Substitutions in an antibody Fv modelled against an L7Ae family protein

The target was a ribosomal protein of the L7Ae family from Paenibacillaceae.

Target sequence (residues written without a prefix): MVTGDEIVLKAIRSSEAKLVILAGDASDNTLKKFRDKCGSYKIPLVIGFDRESLGTSVGKPERVVLAVTDQGFAEMISKKMETMSEVEYIE

Starting Fv (heavy chain H: and light chain L:, each numbered sequentially): VH: QVQLVQSGGEVKKPGASVKVSCKASGYGSSIPEVSWVRQAPGQGLEWMGWIFSRESSTKYAQKVQGRVSMTIDTHTSTANMELRSLRSDDTAVYYCAKFLEIIYGDVSLMIITVWGQGTTVTVSS VL: DVVMTQSPLSLPVTLGQPASISCRSSQSLLYENGLIVLSWFQQRPGQSPRRLIYKGSNRVSGVPDRFSGSGSGTDFTLKISRVEAEDVGVYYCMQELLSPPTFGGGTKVEIK

Here is the predicted structure of the unmutated complex.
């Protein structure tokens, strides 16, 4: 995984990013930027969670955006998110 | 682990307003986005609208446009939905829900991850 | 808005027998790469709805394999191969392809 606006944007443009995860509490400008870039480069984009939760996943206090660069891992995460249920989320 | 706890049921007269609150609790309880769905007695679910934490990002269903306001207070982790000029056909259970948005090109999926317990609003004369 | 039409509205079923619920959309729910943007929800009595099926036919983790979704385009089906007492409730289809997301009117499954 890579993180940080410029690093993730570079990974999107180089097609190294296979999935981008963006915190739901990101600014409108950030949401628009990554929505547009992921759309243009046909990279799947997940918007949700919050910056504290994303930061925790990478050992930081807060992070607004992450990119998954491994295709197999990206597919596994996407499938997991698409199958989330209220019961599984609570756990 | 997040739970959504909604305000208690209310009985209102036609023409009044109702405000339903939805508080996120548990660790990591920010609520950057909420969707509102209602269910009239004996009827199906009806989407009312959604809001992202940035206040400029609201969208309301056409049937309630002009009568509904949705807000999120990030300091208290509380979403609010206010429905004004109540009618008897606004009698329903109102749900708040958190969601993930998954975008594939021009298509958005809204994956609802947590539902509130529901708030019964009864509008009777 | 996309209109979602379910049938039947009420479905009394004998325990252990199959149940089939139909959903029709007013517009195709098929997107690029064969993506079908149709979900099925179950709402047990007194509970909030929960997702059972996404993308037309995929079961959510923890959903029993007696539930299956099928269909394409505008016609979709949820099947329960052997109805159990815990399957009592109302089932809804939902489309997420076109804004706003819209739900079917529901099918109440009950035990005879």
């Amino acid at each position: 995984m890579v993180t940080g606006d410029e690093i993730v944007l570079k990974a999107i443009r180089s097609s190294e990013a296979k999935l981008v995860i963006l915190a739901g509490d990101a600014s409108d400008n950030t949401l628009k930027k990554f929505r547009d870039k992921c759309g243009s480069y046909k990279i799947p984009l997940v918007i949700g969670f919050d910056r504290e939760s994303l930061g925790t996943s990478v050992g930081k206090p807060e992070r607004v955006v992450l990119a998954v660069t491994d295709q197999g891992f990206a597919e596994m995460i996407s499938k997991k998110m698409e199958t989330m249920s209220e019961v599984e989320y609570i756990e | 682990q997040v739970q959504l706890v909604q305000s208690g049921g209310e009985v209102k007269k036609p023409g009044a307003s109702v405000k339903v609150s939805c508080k996120a609790s548990g660790y990591g309880s920010s609520i950057p986005e909420v969707s509102w769905v209602r269910q009239a007695p004996g009827q199906g679910l009806e989407w009312m609208g959604w809001i992202f934490s940035r206040e400029s990002s609201t969208k309301y269903a056409q049937k309630v446009q002009g009568r509904v306001s949705m807000t999120i207070d990030t300091h208290t982790s509380t979403a609010n939905m206010e429905l004004r000029s109540l009618r008897s056909d606004d009698t329903a259970v109102y749900y708040c829900a958190k969601f993930l948005e998954i975008i594939y090109g021009d298509v958005s999926l809204m994956i609802i991850t947590v539902w509130g317990q529901g708030t019964t609003v009864t509008v009777s004369s | 808005d996309v209109v979602m039409t379910q049938s039947p509205l009420s479905l009394p079923v004998t325990l252990g027998q199959p149940a089939s619920i139909s959903c029709r959309s007013s517009q195709s729910l098929l997107y690029e790469n064969g993506l079908i943007v149709l979900s099925w929800f179950q709402q047990r009595p007194g509970q909030s709805p929960r997702r059972l099926i996404y993308k037309g036919s995929n079961r959510v983790s923890g959903v029993p394999d007696r539930f299956s979704g099928s269909g394409s385009g505008t016609d979709f089906t949820l099947k329960i191969s052997r109805v159990e007492a815990e399957d009592v409730g109302v089932y809804y289809c939902m489309q997420e392809l076109l804004s706003p997301p819209t739900f079917g009117g529901g099918t109440k499954v009950e035990i005879k």

All structures and binding effects were model predictions, and experiments might show otherwise.

The first variant, H:S30->F/H:S53->D, altered a CDR-H1 serine that lay against D50 and a CDR-H2 serine that grazed G24. With this pair, the complex was predicted to be far more loosely bound than the starting design, which remained the current lead. No reliable binding arrangement emerged. A bulky ring near D50 or an added negative charge near D25 could have been responsible.

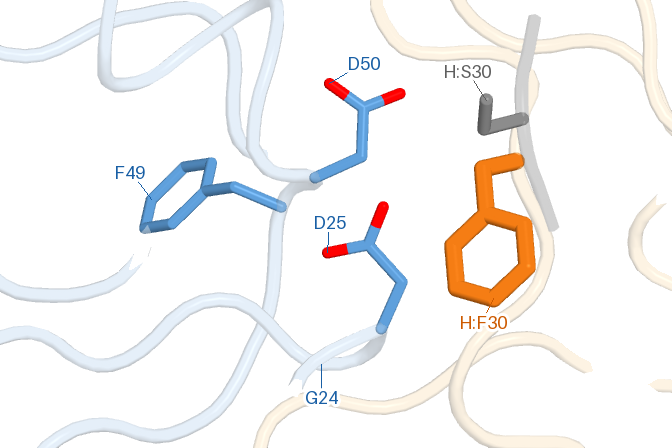
H:S30->F is shown with G24, D25, F49 and D50, with the old side chain in gray, the new one in orange and target residues in blue. Only one of the repeated predictions is pictured each time, with dashes for its possible hydrogen bonds; the text counts only contacts that most of the models share.

In H:P32->N/H:I111->V, the CDR-H1 proline had rested on G24 and D25, while the CDR-H3 isoleucine had only brushed M81. Against the starting design, predicted binding was stronger, and the variant became the current lead. H:N32 kept the proline's partners and H:V111 settled against E82. The Fv shifted, bringing H:R54 onto D25 and H:E55 into a salt bridge with R35, while H:I103 left I47. This repositioning may explain the gain, which could not be assigned to either substitution.

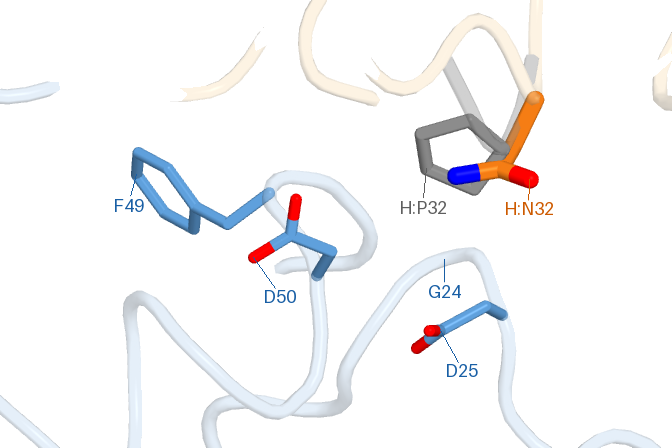
H:P32->N is shown with G24, D25, F49 and D50.

H:R54->G removed a CDR-H2 side chain that lay across D25 and L31, at a position hydrogen-bonded to the D25 backbone. When it was introduced, the modelled complex was tighter, and the substitution was carried forward. The glycine scarcely reached D28, and H:E55 lost a hydrogen bond to that residue. However, the Fv moved again: H:F52 met G24 and I47, and H:T113 formed a backbone hydrogen bond with E86. A small, flexible residue probably allowed better seating elsewhere.

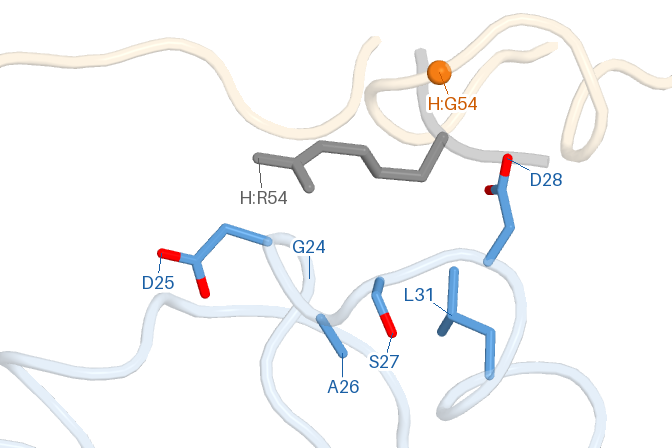
H:R54->G is shown with G24, D25, A26, S27, D28 and L31.

H:I103->Y changed a CDR-H3 residue that packed against the strand residue L45 and paired with its backbone. In this variant, the predicted interaction was greatly weakened, and the lead was retained. The tyrosine kept both interactions and also reached R35, while H:L100 gained M84. These contacts did not explain the loss, although a large ring may be hard to accommodate between strand and helix.

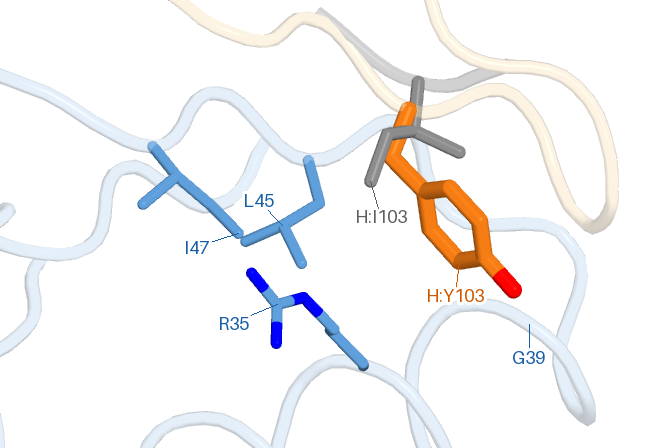
H:I103->Y is shown with R35, G39, L45 and I47.

H:L100->I replaced the CDR-H3 leucine lying on G48, F49 and M81. With it, the modelled complex seemed about as tightly bound as the current lead, and the substitution was not adopted. Isoleucine met the same residues, and L:K55 gained packing on E82. This hydrophobic patch apparently accepted either aliphatic shape.

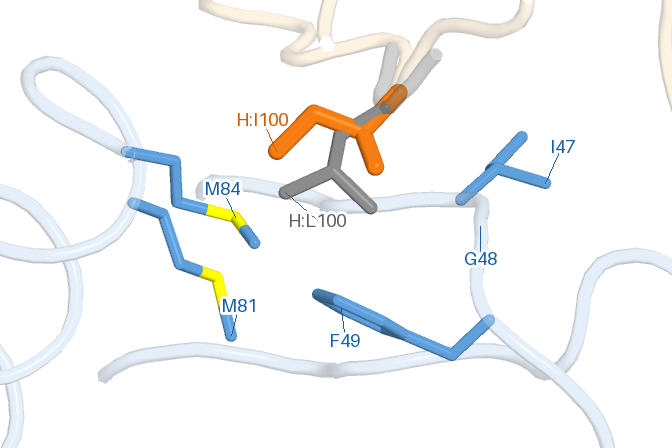
H:L100->I is shown with I47, G48, F49, M81 and M84.

H:L100->W/H:I103->S altered both that leucine and the isoleucine paired with L45. Relative to the current lead, computed binding was weaker, and neither was kept. Tryptophan left G48 and extended to M84 and Y89, while serine retained the backbone bond to L45 without the packing. Contacts appeared elsewhere, but H:V111 left E82 and H:T113 lost both M84 and its bond to E86. The indole may have displaced the end of CDR-H3, and the serine may have added to the cost.

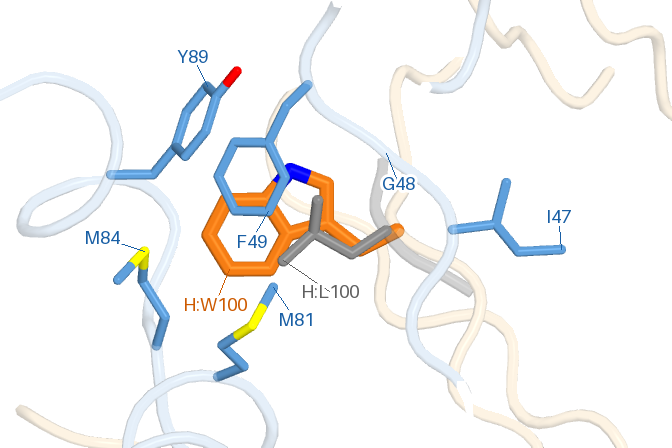
H:L100->W is shown with I47, G48, F49, M81, M84 and Y89.

In H:T113->D/L:V60->I, the CDR-H3 threonine had packed on M84 and bonded to the E86 backbone, and the CDR-L2 valine had just reached T83. When the pair was introduced, the predicted complex was much weaker, so the lead stood. H:D113 only skimmed M84, S85 and V87, without the backbone bond, and H:V111 left E82, although L:I60 packed on T83. A carboxylate was plausibly unwelcome between a methionine and the acidic E86, but its effect was not isolated.

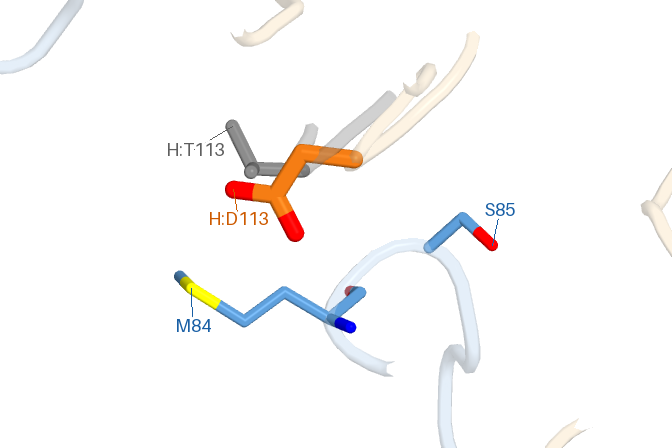
H:T113->D is shown with M84 and S85.

H:N32->L/H:S57->A removed polar groups from the asparagine on G24 and D25 and from a CDR-H2 serine in marginal contact with D28 and L31. In this variant, the modelled interaction was weakened, and the pair was set aside. Neither new residue held a lasting contact, though H:L100 gained M84. Since proline had also reached this loop from H:32, shape may have mattered as much as polarity.

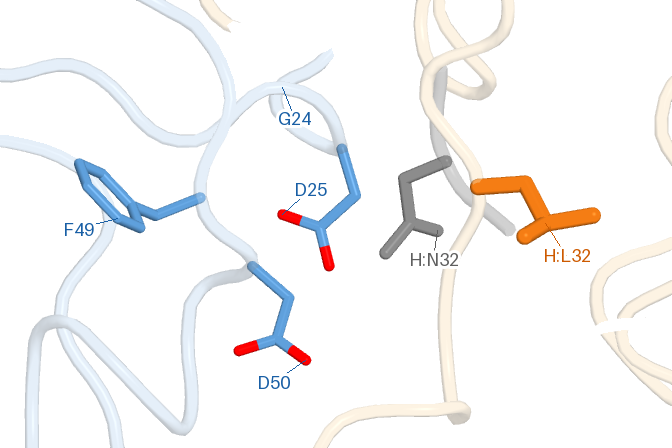
H:N32->L is shown with G24, D25, F49 and D50.

H:S57->G/H:I102->P changed the same serine and a CDR-H3 isoleucine that packed on V46, M81 and E82. With these substitutions, the complex was predicted to be far more loosely bound, leaving the lead unchanged. The Fv could not be placed with confidence. Proline may have distorted the segment whose flanking residues, H:E101 and H:I103, paired with the target's strand, though the glycine could also have contributed.

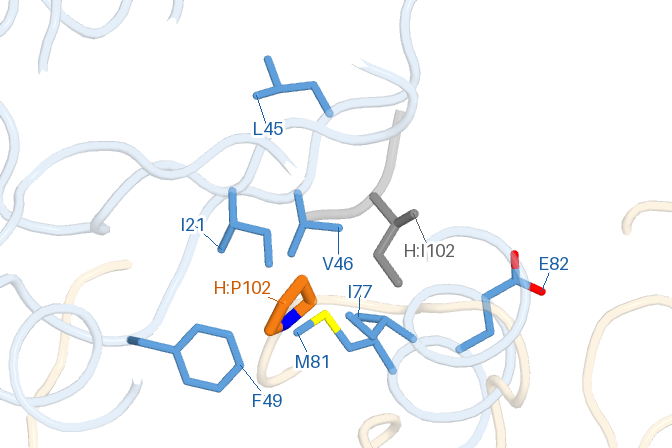
H:I102->P is overlaid on the earlier design's pose, with I21, L45, V46, F49, I77, M81 and E82.

H:S57->N/H:L100->D again replaced the serine near D28 and L31, this time with the leucine on G48, F49 and M81. Compared with the current lead, predicted binding was much weaker, and the variant was discarded. It yielded no dependable docked structure. Burying a charge against phenylalanine and methionine is costly, making the aspartate the likelier cause.

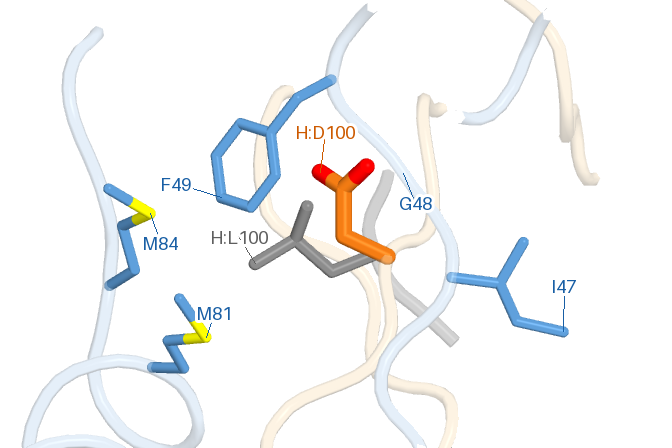
H:L100->D is overlaid on the earlier design's pose, with I47, G48, F49, M81 and M84.

H:S53->Q/H:I103->P altered a serine at the edge of G24 and D25 and the isoleucine paired with L45. When both were introduced, the computed complex was far weaker, and the lead was kept. The binding arrangement was again uncertain. Proline lacks the amide hydrogen used in strand pairing, which offered a plausible explanation without excluding a role for the glutamine.

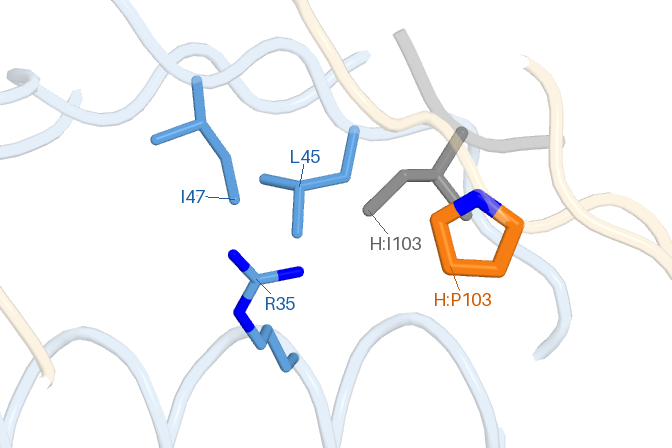
H:I103->P is overlaid on the earlier design's pose, with R35, L45 and I47.

H:F52->Y/H:T113->Y replaced the CDR-H2 phenylalanine on G24 and I47 and the threonine engaging M84 and E86. In this variant, the predicted interaction was roughly preserved, and the lead did not change. H:Y52 kept I47 but lost G24. H:Y113 retained the backbone bond and lay along M84, S85 and Y89, suggesting room for a large neutral side chain, although the extra contact brought no net gain.

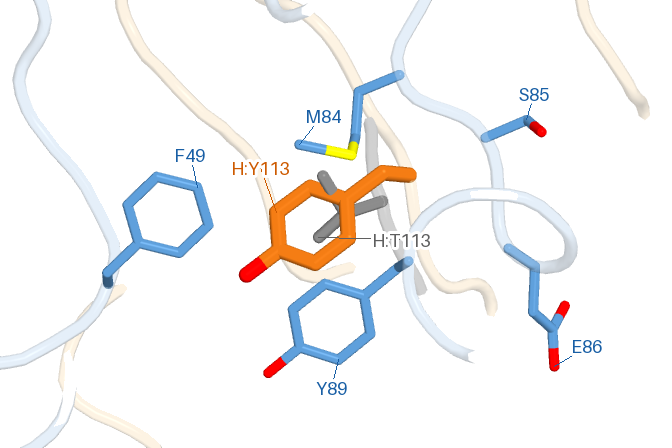
H:T113->Y is shown with F49, M84, S85, E86 and Y89.

H:S57->W/H:I102->W enlarged the serine near D28 and L31 and the isoleucine on V46, M81 and E82. With both tryptophans, the modelled complex seemed far more loosely bound, and neither was retained. H:W57 met L31 and R35, and H:W102 lay on L19, P44 and V46. The Fv shifted, separating H:L100 from M81, H:V111 from E82 and H:T113 from M84. The added bulk probably pushed CDR-H3 off the target's helix.

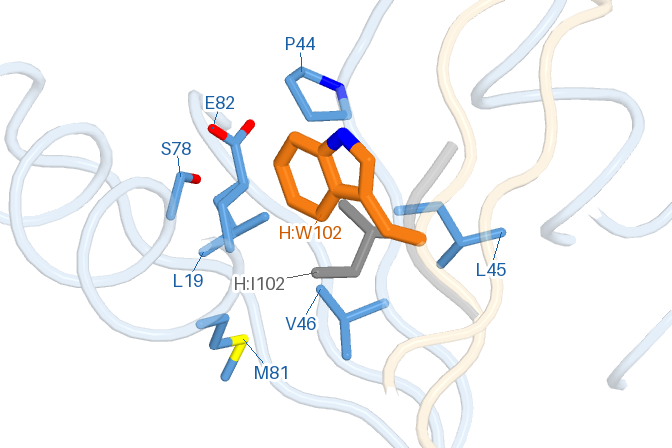
H:I102->W is shown with L19, P44, L45, V46, S78, M81 and E82.

H:L100->W/H:I102->L changed the two aliphatic residues that shared M81, the former also covering G48 and F49 and the latter V46 and E82. Against the current lead, computed binding was much weaker, and the pair was dropped. Tryptophan touched F49, M81 and M84, but leucine kept only E82. The bond from H:T113 to E86 disappeared, as in the earlier H:W100 variant. Both crowding by the indole and poorer packing at H:102 may have contributed.

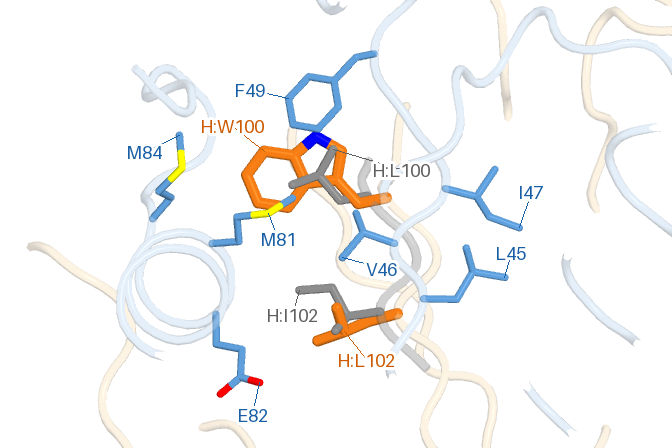
H:L100->W/H:I102->L is shown with L45, V46, I47, F49, M81, E82 and M84.

H:S53->R lengthened the serine bordering G24 and D25. When it was introduced, the predicted complex was essentially no different, and the lead stayed in place. The arginine rested on D25 without forming a salt bridge, and H:T113 lost contact with M84. Opposite charge near this acidic loop was apparently not enough to help.

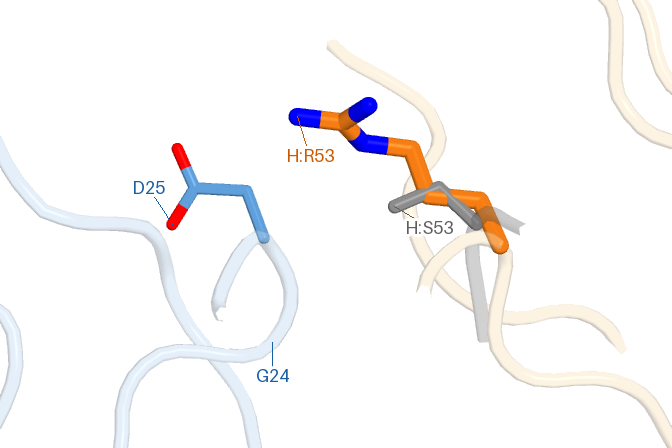
H:S53->R is shown with G24 and D25.

H:E33->A/H:T113->V replaced a CDR-H1 glutamate that grazed F49 and the threonine at M84 and E86. In this variant, the modelled interaction was about preserved, and the substitutions were not taken up. Alanine made no persistent contact, while valine exchanged M84 for Y89 and kept the backbone bond. H:E55 regained a bond to D28, and H:F52 left G24. As with tyrosine, the backbone bond at H:113 seemed more important than the threonine hydroxyl.

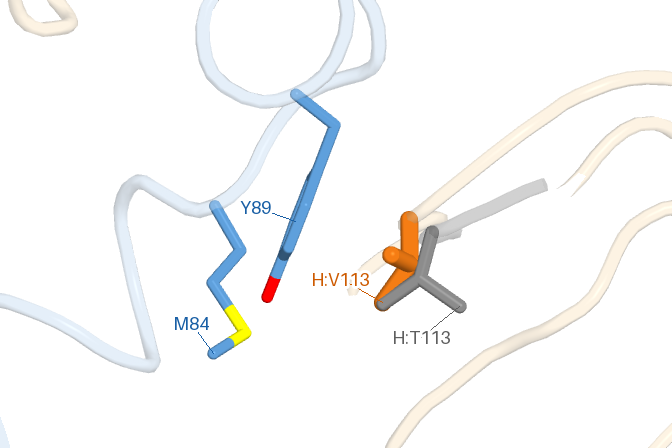
H:T113->V is shown with M84 and Y89.

H:V34->A/L:V60->D altered a CDR-H1 valine with no stable target contact and the light-chain valine bordering T83. With this pair, the complex was predicted to be more tightly bound, and it became the current lead. L:D60 hydrogen-bonded to S85, the framework residue L:R51 bonded to the E82 backbone, and H:L100 gained M84. The new polar contacts probably helped, although H:A34, still away from the target, could have acted indirectly.

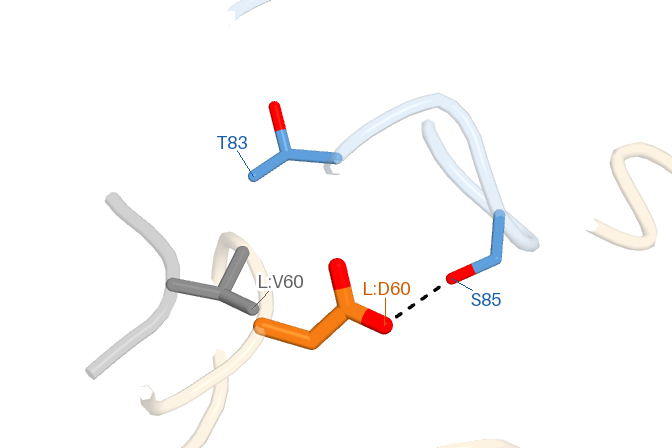
L:V60->D is shown with T83 and S85.

This variant was the best overall, with a confidently modelled interface and far stronger predicted binding than the starting design. It carried H:P32->N/H:V34->A/H:R54->G/H:I111->V/L:V60->D.

Final sequence: VH: QVQLVQSGGEVKKPGASVKVSCKASGYGSSINEASWVRQAPGQGLEWMGWIFSGESSTKYAQKVQGRVSMTIDTHTSTANMELRSLRSDDTAVYYCAKFLEIIYGDVSLMVITVWGQGTTVTVSS VL: DVVMTQSPLSLPVTLGQPASISCRSSQSLLYENGLIVLSWFQQRPGQSPRRLIYKGSNRDSGVPDRFSGSGSGTDFTLKISRVEAEDVGVYYCMQELLSPPTFGGGTKVEIK

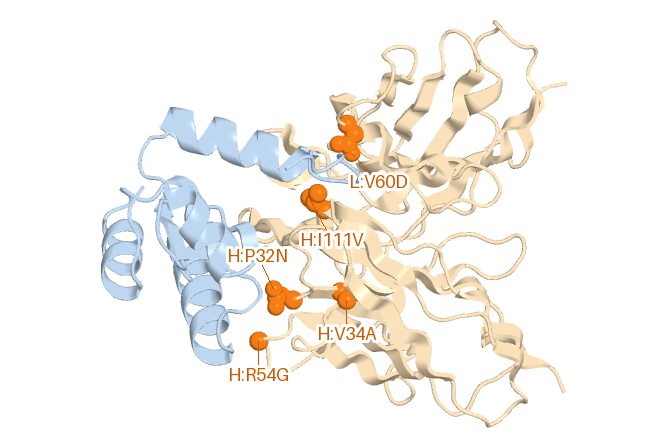
The final complex is shown with the target in pale blue, the binder in pale orange and side chains differing from the start as orange spheres.

Taken together, the predictions favored a CDR-H3 that paired with the target's strand, H:E101 with I47 and H:I103 with L45, and covered the adjacent hydrophobic surface. Medium aliphatic side chains suited this core: leucine or isoleucine at H:100 for F49 and M81, isoleucine at H:102 for V46 and M81, and isoleucine at H:103. Neutral residues of varied size were tolerated at H:113 while the backbone bond to E86 survived.

Around the core, the favored design met R35 with the acidic H:E55 and H:E101, E82 with H:Y104 and L:K55, and S85 with the hydrogen-bonding L:R51 and L:D60. It placed glycine at H:54 near D28, the aromatic H:F52 on G24 and I47, and the compact H:N32 and H:S30 at D25 and D50. The predictions argued against tyrosine at H:103 and, on the less certain evidence of paired substitutions, against tryptophan at H:100 or H:102, proline at H:102 or H:103, and aspartate at H:100 or H:113.